Q: The target is bacterial large ribosomal subunit protein uL29: MKKSEVHKMSDAEMTEEVARLRKQLFELKCQAVTEKIENPRQLGNIKRDIARILTEQRQRQLQESK

The starting nanobody, numbered sequentially rather than by an antibody scheme, is: QVQLQESGGGLVQPGGSLTLSCAASGYSFKPLISGWFRQAPGKENEGVAAITGDDGMATYADSVKGRFTISRDNAKDTVYLRMNSLKPEDTAIYYCASLIRDLRTGRLYNYWGQGTQVTVSS

Structure prediction before any mutation:
Amino acid sequence: MKKSEVHKMSDAEMTEEVARLRKQLFELKCQAVTEKIENPRQLGNIKRDIARILTEQRQRQLQESK
Amino acid sequence: QVQLQESGGGLVQPGGSLTLSCAASGYSFKPLISGWFRQAPGKENEGVAAITGDDGMATYADSVKGRFTISRDNAKDTVYLRMNSLKPEDTAIYYCASLIRDLRTGRLYNYWGQGTQVTVSS
């Protein structure tokens, strides 16, 4: 997910997407721990997407509080 | 080569709290991902919480989110599960598990503890 795609999301969409990505991350961590030794790269991609969304949310919050 | 040992289980009333510990012992190892899993009678094993060793990012099953907190102490090679607002539905054997790198070979291994019983009953 690109920064430009995140910039177009509504606040509600961002909240929902972070929740979805966190659930996906939990599931991948569980798979890695339970004998599926295959995908640290997938974990990294999801972590980056969460960080991009959280950054955009924070930027919007700072703009609103002005 | 690496052993995981859970502790801290027991009997607690609904609304109560417990903290589980999972100590890793051995030599030349690095935990990469650690998690807590539970199995209630008649149910499948389910993930509860997982934490990544390098950044400490914690993730949770929906059923425990907001009530349970996973954390780790790297100096002690110990992972914790703080369980608050416990419900009868949380009754289960809790297992810790870890994906661990052997630092001598670089190989990855999965280890499980033996489990600790948590019973939530009035």

A: All structures and outcomes here are computed predictions, not measurements.

Q: What happens with tryptophan in place of the binder's Thr52 and isoleucine in place of Ala97?

A: This variant scores below the start. Thr52, in CDR2, hydrogen-bonds to target Lys29, while Ala97, in CDR3, grazes target Val33. The variant has no reliable placement; added bulk may be responsible, but neither swap is isolated.

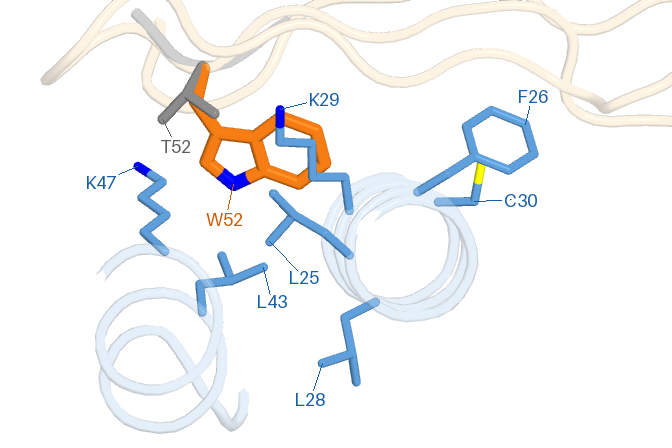
Trp52 (orange) replaces threonine (gray), overlaid on the earlier pose near target Phe26, Lys29 and Lys47 (blue). In every panel, a dashed line is a polar contact in that particular model; the discussion ignores those that don't recur across predictions.

Q: And tyrosine in place of Thr59, in CDR2?

A: Predicted binding is reduced. Thr59 rests against target Leu25 and Phe26. The new pose is uncertain, perhaps because a ring needs more room.

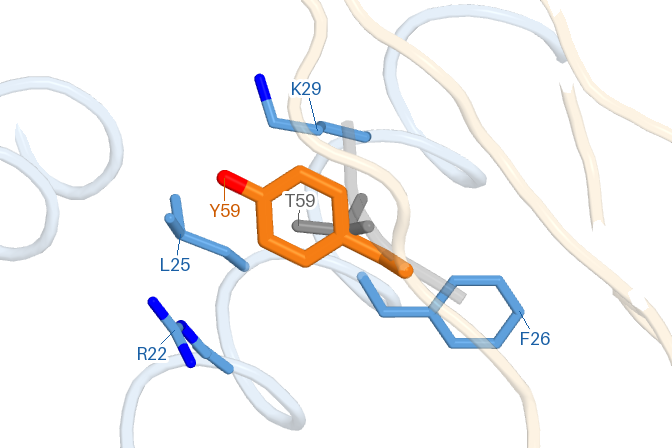
Tyr59 with target Arg22, Leu25, Phe26 and Lys29.

Q: What about tyrosines in place of Leu108 and Asn110, in CDR3?

A: The predicted effect is negative. Leu108 contacts target Ile37, and Asn110 hydrogen-bonds to the backbone of target Ala32 and Val33. The rings may disrupt that fit, though no dependable structure emerges.

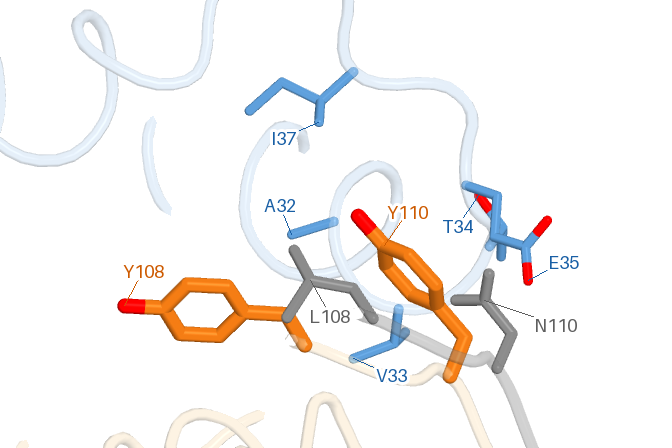
Tyr108 and Tyr110 with target Ala32, Val33 and Ile37.

Q: How does arginine in place of Ile33, in CDR1, fare?

A: It is predicted to be damaging. Ile33 lies against target Lys29 and Val33. Arginine's position is unresolved, but its positive charge could repel that lysine.

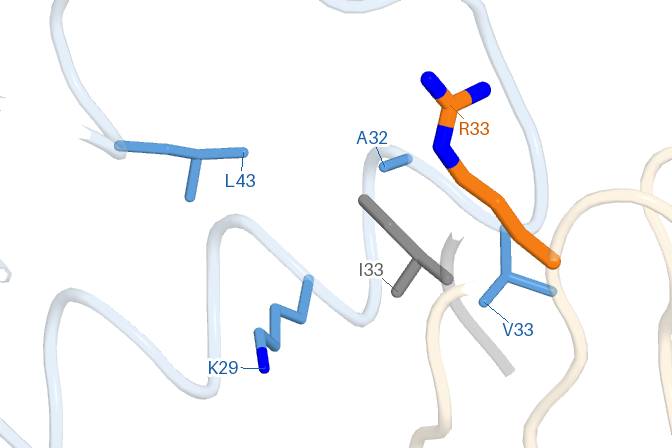
Arg33 with target Lys29, Ala32 and Val33.

Q: And tyrosine in place of Ile33, with tryptophan in place of Thr59?

A: Predicted affinity decreases. Both swaps enlarge side chains already touching the target helix, so crowding is plausible, although the variant cannot be placed reliably.

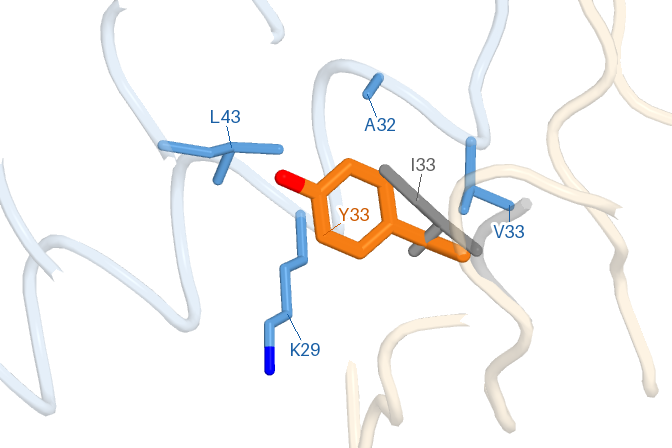
Tyr33 overlaid on the earlier pose, near target Lys29 and Val33.

Q: What does asparagine in place of Ala50 do?

A: It scores below the start, which remains the best design so far. This CDR2 alanine sits against target Lys29. With the new geometry uncertain, a tight space is only an inference.

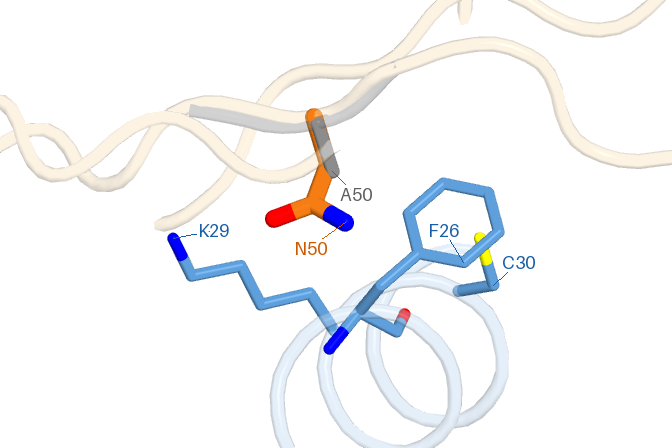
Asn50 overlaid on the earlier pose, near target Phe26, Lys29 and Cys30.

Q: What about aspartates in place of Met57 and Thr59?

A: Predicted binding is improved, and both swaps carry forward. Met57 lay against target Leu25; now each aspartate forms salt bridges with target Arg22 and Lys29. Position 57 keeps its backbone hydrogen bond to Lys29, and position 59 still touches target Leu25 and Phe26. The new charge pairing apparently outweighs a lost bridge between binder Asp54 and target Lys47.

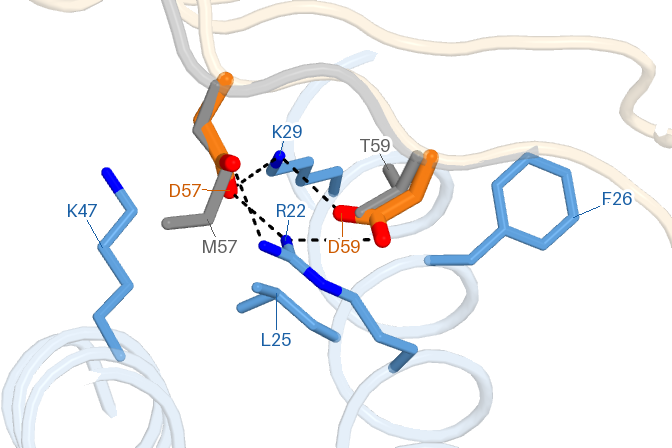
Asp57 and Asp59 with target Arg22, Phe26 and Lys29.

Q: From there, how about serine in place of Ala50 and tyrosine in place of Asp59?

A: The variant scores far below the best design so far. Ala50 touches target Phe26 and Lys29, and tyrosine cannot reproduce Asp59's salt bridges. Losing that charge probably matters, though no trustworthy pose confirms it.

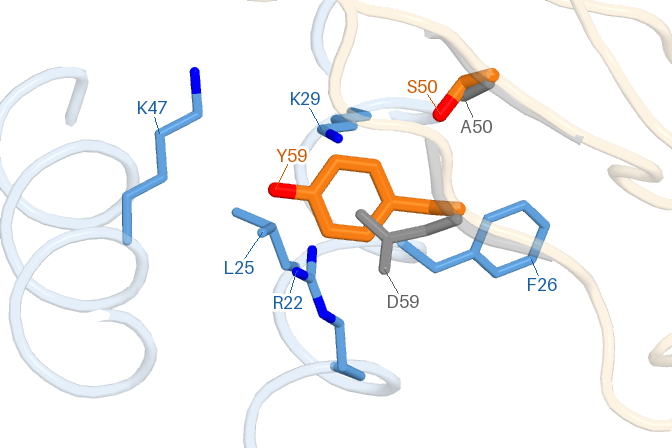
Ser50 and Tyr59 overlaid on the earlier pose, near target Arg22, Phe26 and Lys29.

Q: And asparagine in place of Asp59, with isoleucine in place of Asn110?

A: Predicted affinity decreases sharply, leaving the pose uncertain. Asparagine keeps aspartate's shape without its charge. Asn110 now only skims target residues 32 to 36, so the lost bridges seem the likelier cause, but either swap could contribute.

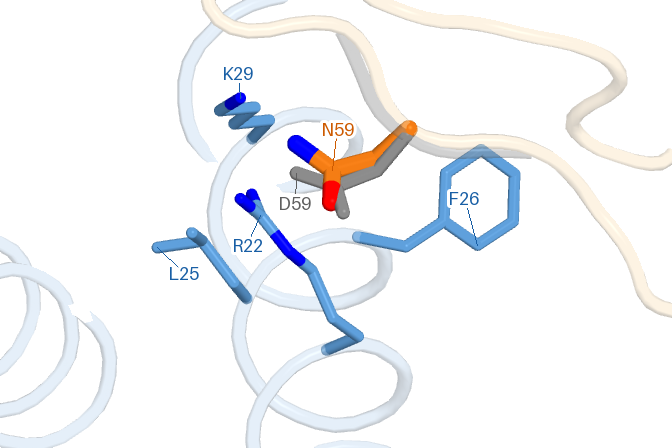
Asn59 overlaid on the earlier pose, near target Arg22 and Lys29.

Q: What about lysine in place of Gly35 and glutamate in place of Asp59?

A: The predicted effect is strongly negative, with no settled placement. Glutamate keeps the charge but may be too long for the same bridges. Alternatively, lysine may not fit where CDR1's tiny Gly35 approaches target Val33.

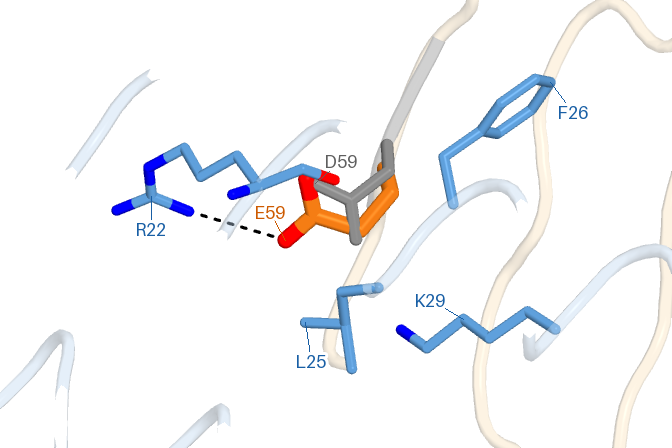
Glu59 with target Arg22, Phe26 and Lys29.

Q: How do aspartate in place of Ile33 and methionine in place of Leu99 fare?

A: Predicted binding is reduced. Ile33's packing against target Lys29 and Val33 gives way to glancing contact, while position 99 stays loosely engaged. Lost hydrophobic contact may outweigh the packing gained by binder Asp59 and Asn110.

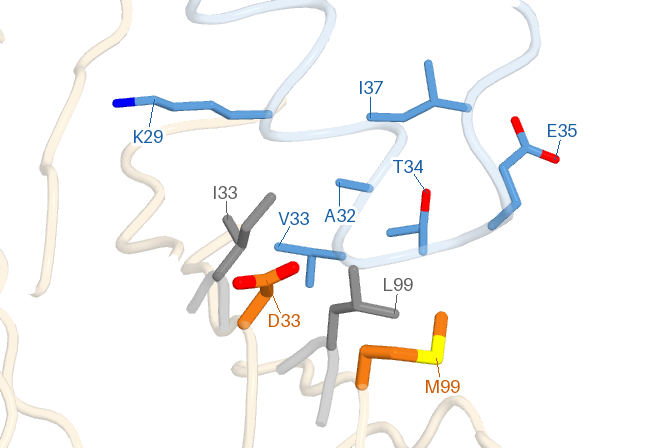
Asp33 and Met99 with target Lys29, Ala32 and Val33.

Q: And threonine in place of Asp59, with lysine in place of Leu99?

A: Together they are predicted to be damaging. Restoring threonine removes Asp59's salt bridges, and lysine brings charge where leucine brushes target Ala32, Val33 and Ile37. Either could hurt; the new contacts are unknown.

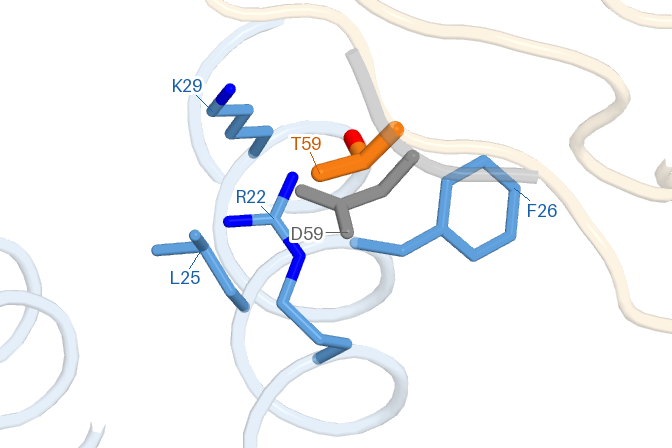
Thr59 with target Arg22, Leu25 and Lys29.

Q: What happens with valine in place of Ile33 and arginine in place of Asn110?

A: The pair is predicted to be tolerated, scoring about the same, and is not kept. Valine preserves contact with target Lys29 and Val33. Arginine hydrogen-bonds to the backbone of target Ala32 and Val33, but binder Asp62 loses its bridge to target Lys23, possibly offsetting that gain.

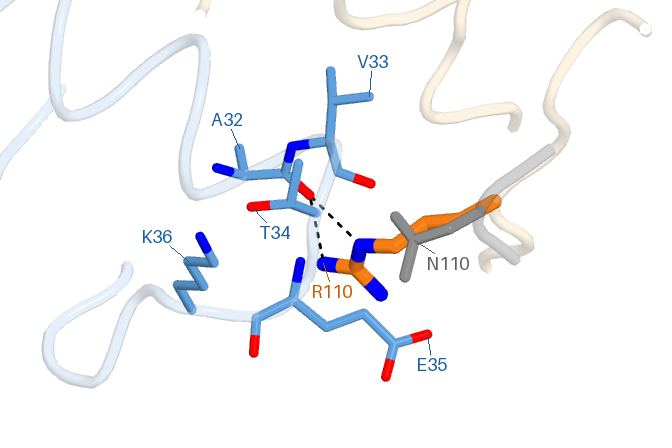
Arg110 with target Ala32, Val33 and Glu35.

Q: What about glutamate in place of Thr52?

A: Predicted affinity increases, making this the best design so far. Threonine by now scarcely reaches target Lys29 and Lys47, whereas the longer, negative glutamate forms salt bridges with both. That likely explains the gain, despite binder Asp59 losing its packing against target Leu25.

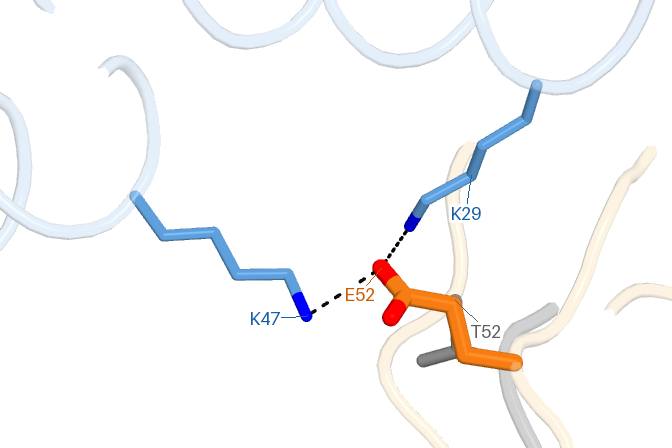
Glu52 with target Lys29 and Lys47.

Q: And asparagines in place of Glu52 and Asp59?

A: Predicted binding is greatly reduced, and no convincing complex emerges. Neutral amides cannot replace the salt bridges to target Arg22, Lys29 and Lys47, suggesting that polarity alone is insufficient here.

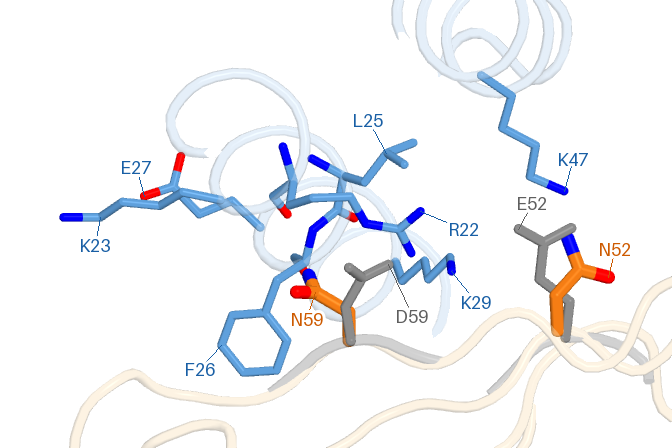
Asn52 and Asn59 overlaid on the earlier pose, near target Arg22, Lys29 and Lys47.

Q: How about asparagine in place of Asp57?

A: It scores below the best design so far. Asparagine still hydrogen-bonds to target Lys29, but the salt bridges to that lysine and target Arg22 disappear. Because this lone swap hardly alters size, it points to the charge itself.

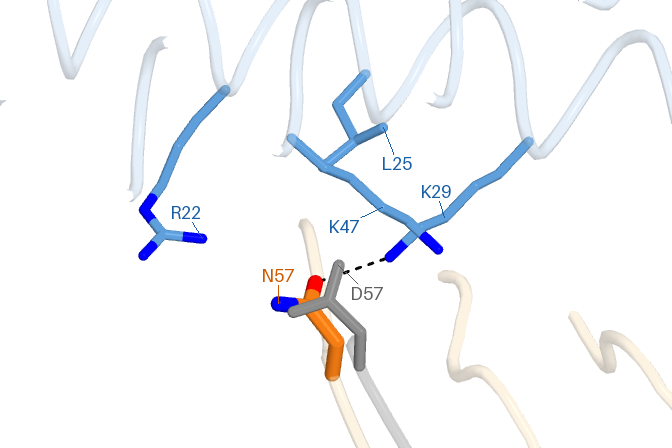
Asn57 with target Arg22, Lys29 and Lys47.

Q: What do leucine in place of Gly53 and glutamate in place of Arg107 do?

A: They are predicted to be strongly advantageous, and both are kept. Neither position, in CDR2 and CDR3 respectively, contacts the target consistently before or after. Elsewhere, binder Leu99 gains packing against target Val33 and Lys36, while binder Ile33 loses packing against target Lys29 and binder Asn110 loses a hydrogen bond to target Ala32. These contacts do not explain so large a gain; loop shape or overall charge might.

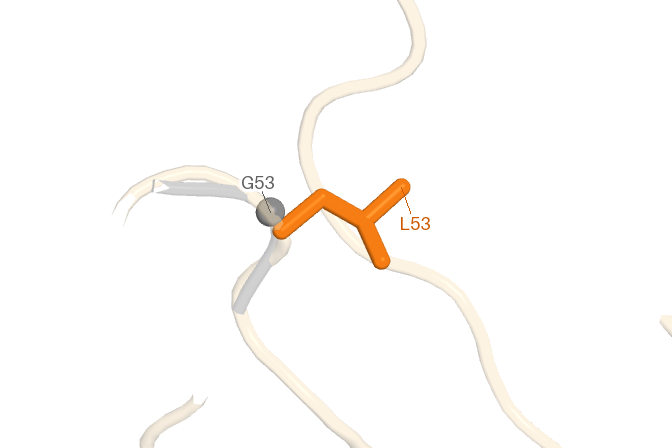
Leu53, with no target residue near enough to draw.

Q: And glycine in place of Ser98, with tyrosine in place of Leu99?

A: The predicted effect is negative. Position 98 still grazes target Val33, and tyrosine meets the same target residues as leucine. Binder Asn110 regains its bond to target Ala32, but target Glu38 loses its salt bridge with binder Arg101 and its contact with binder Leu108, suggesting an unfavorable shift in CDR3.

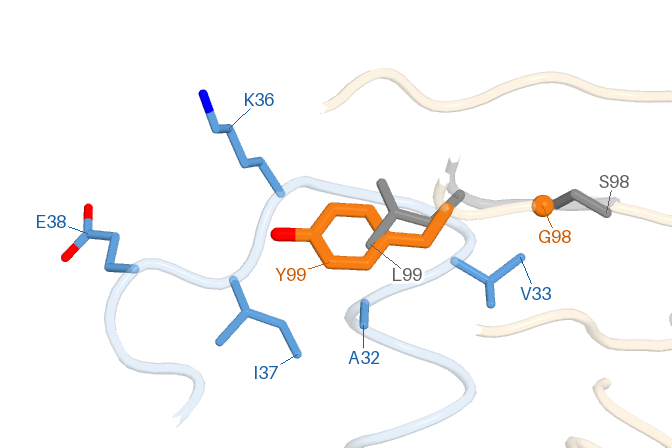
Gly98 and Tyr99 with target Val33, Lys36 and Glu38.

Q: Which design is best overall?

A: The one carrying Glu52, Leu53, Asp57, Asp59 and Glu107 scores far above the start, with a confidently predicted interface: QVQLQESGGGLVQPGGSLTLSCAASGYSFKPLISGWFRQAPGKENEGVAAIELDDGDADYADSVKGRFTISRDNAKDTVYLRMNSLKPEDTAIYYCASLIRDLRTGELYNYWGQGTQVTVSS

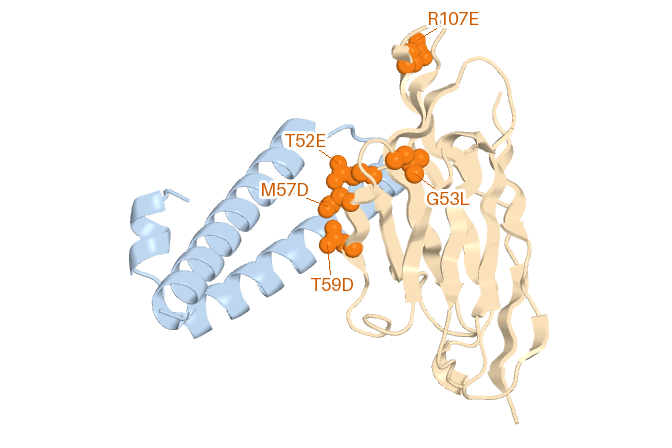
The final complex, with the target pale blue, the binder pale orange and changed side chains as orange spheres.

Q: What does this target want from a binder?

A: The predictions favor an acidic CDR2: glutamate at 52 and aspartates at 57 and 59, facing target Arg22, Lys29 and Lys47. Binder Asp55 and Asp62 add bridges to target Lys47 and Lys23.

Alongside, binder Ile33, Phe37, Leu99 and Trp112 provide hydrophobic cover around target Val33 and Thr34. Binder Asn110 hydrogen-bonds to the target backbone, and Arg101 pairs with target Glu38. Leu53 and Glu107 are favored together, for unclear reasons.

The predictions argue for keeping position 50 small and position 33 aliphatic, and against neutralizing the acids at 52, 57 and 59. Every variant adding an aromatic ring at the interface scores lower, although most also carry another swap.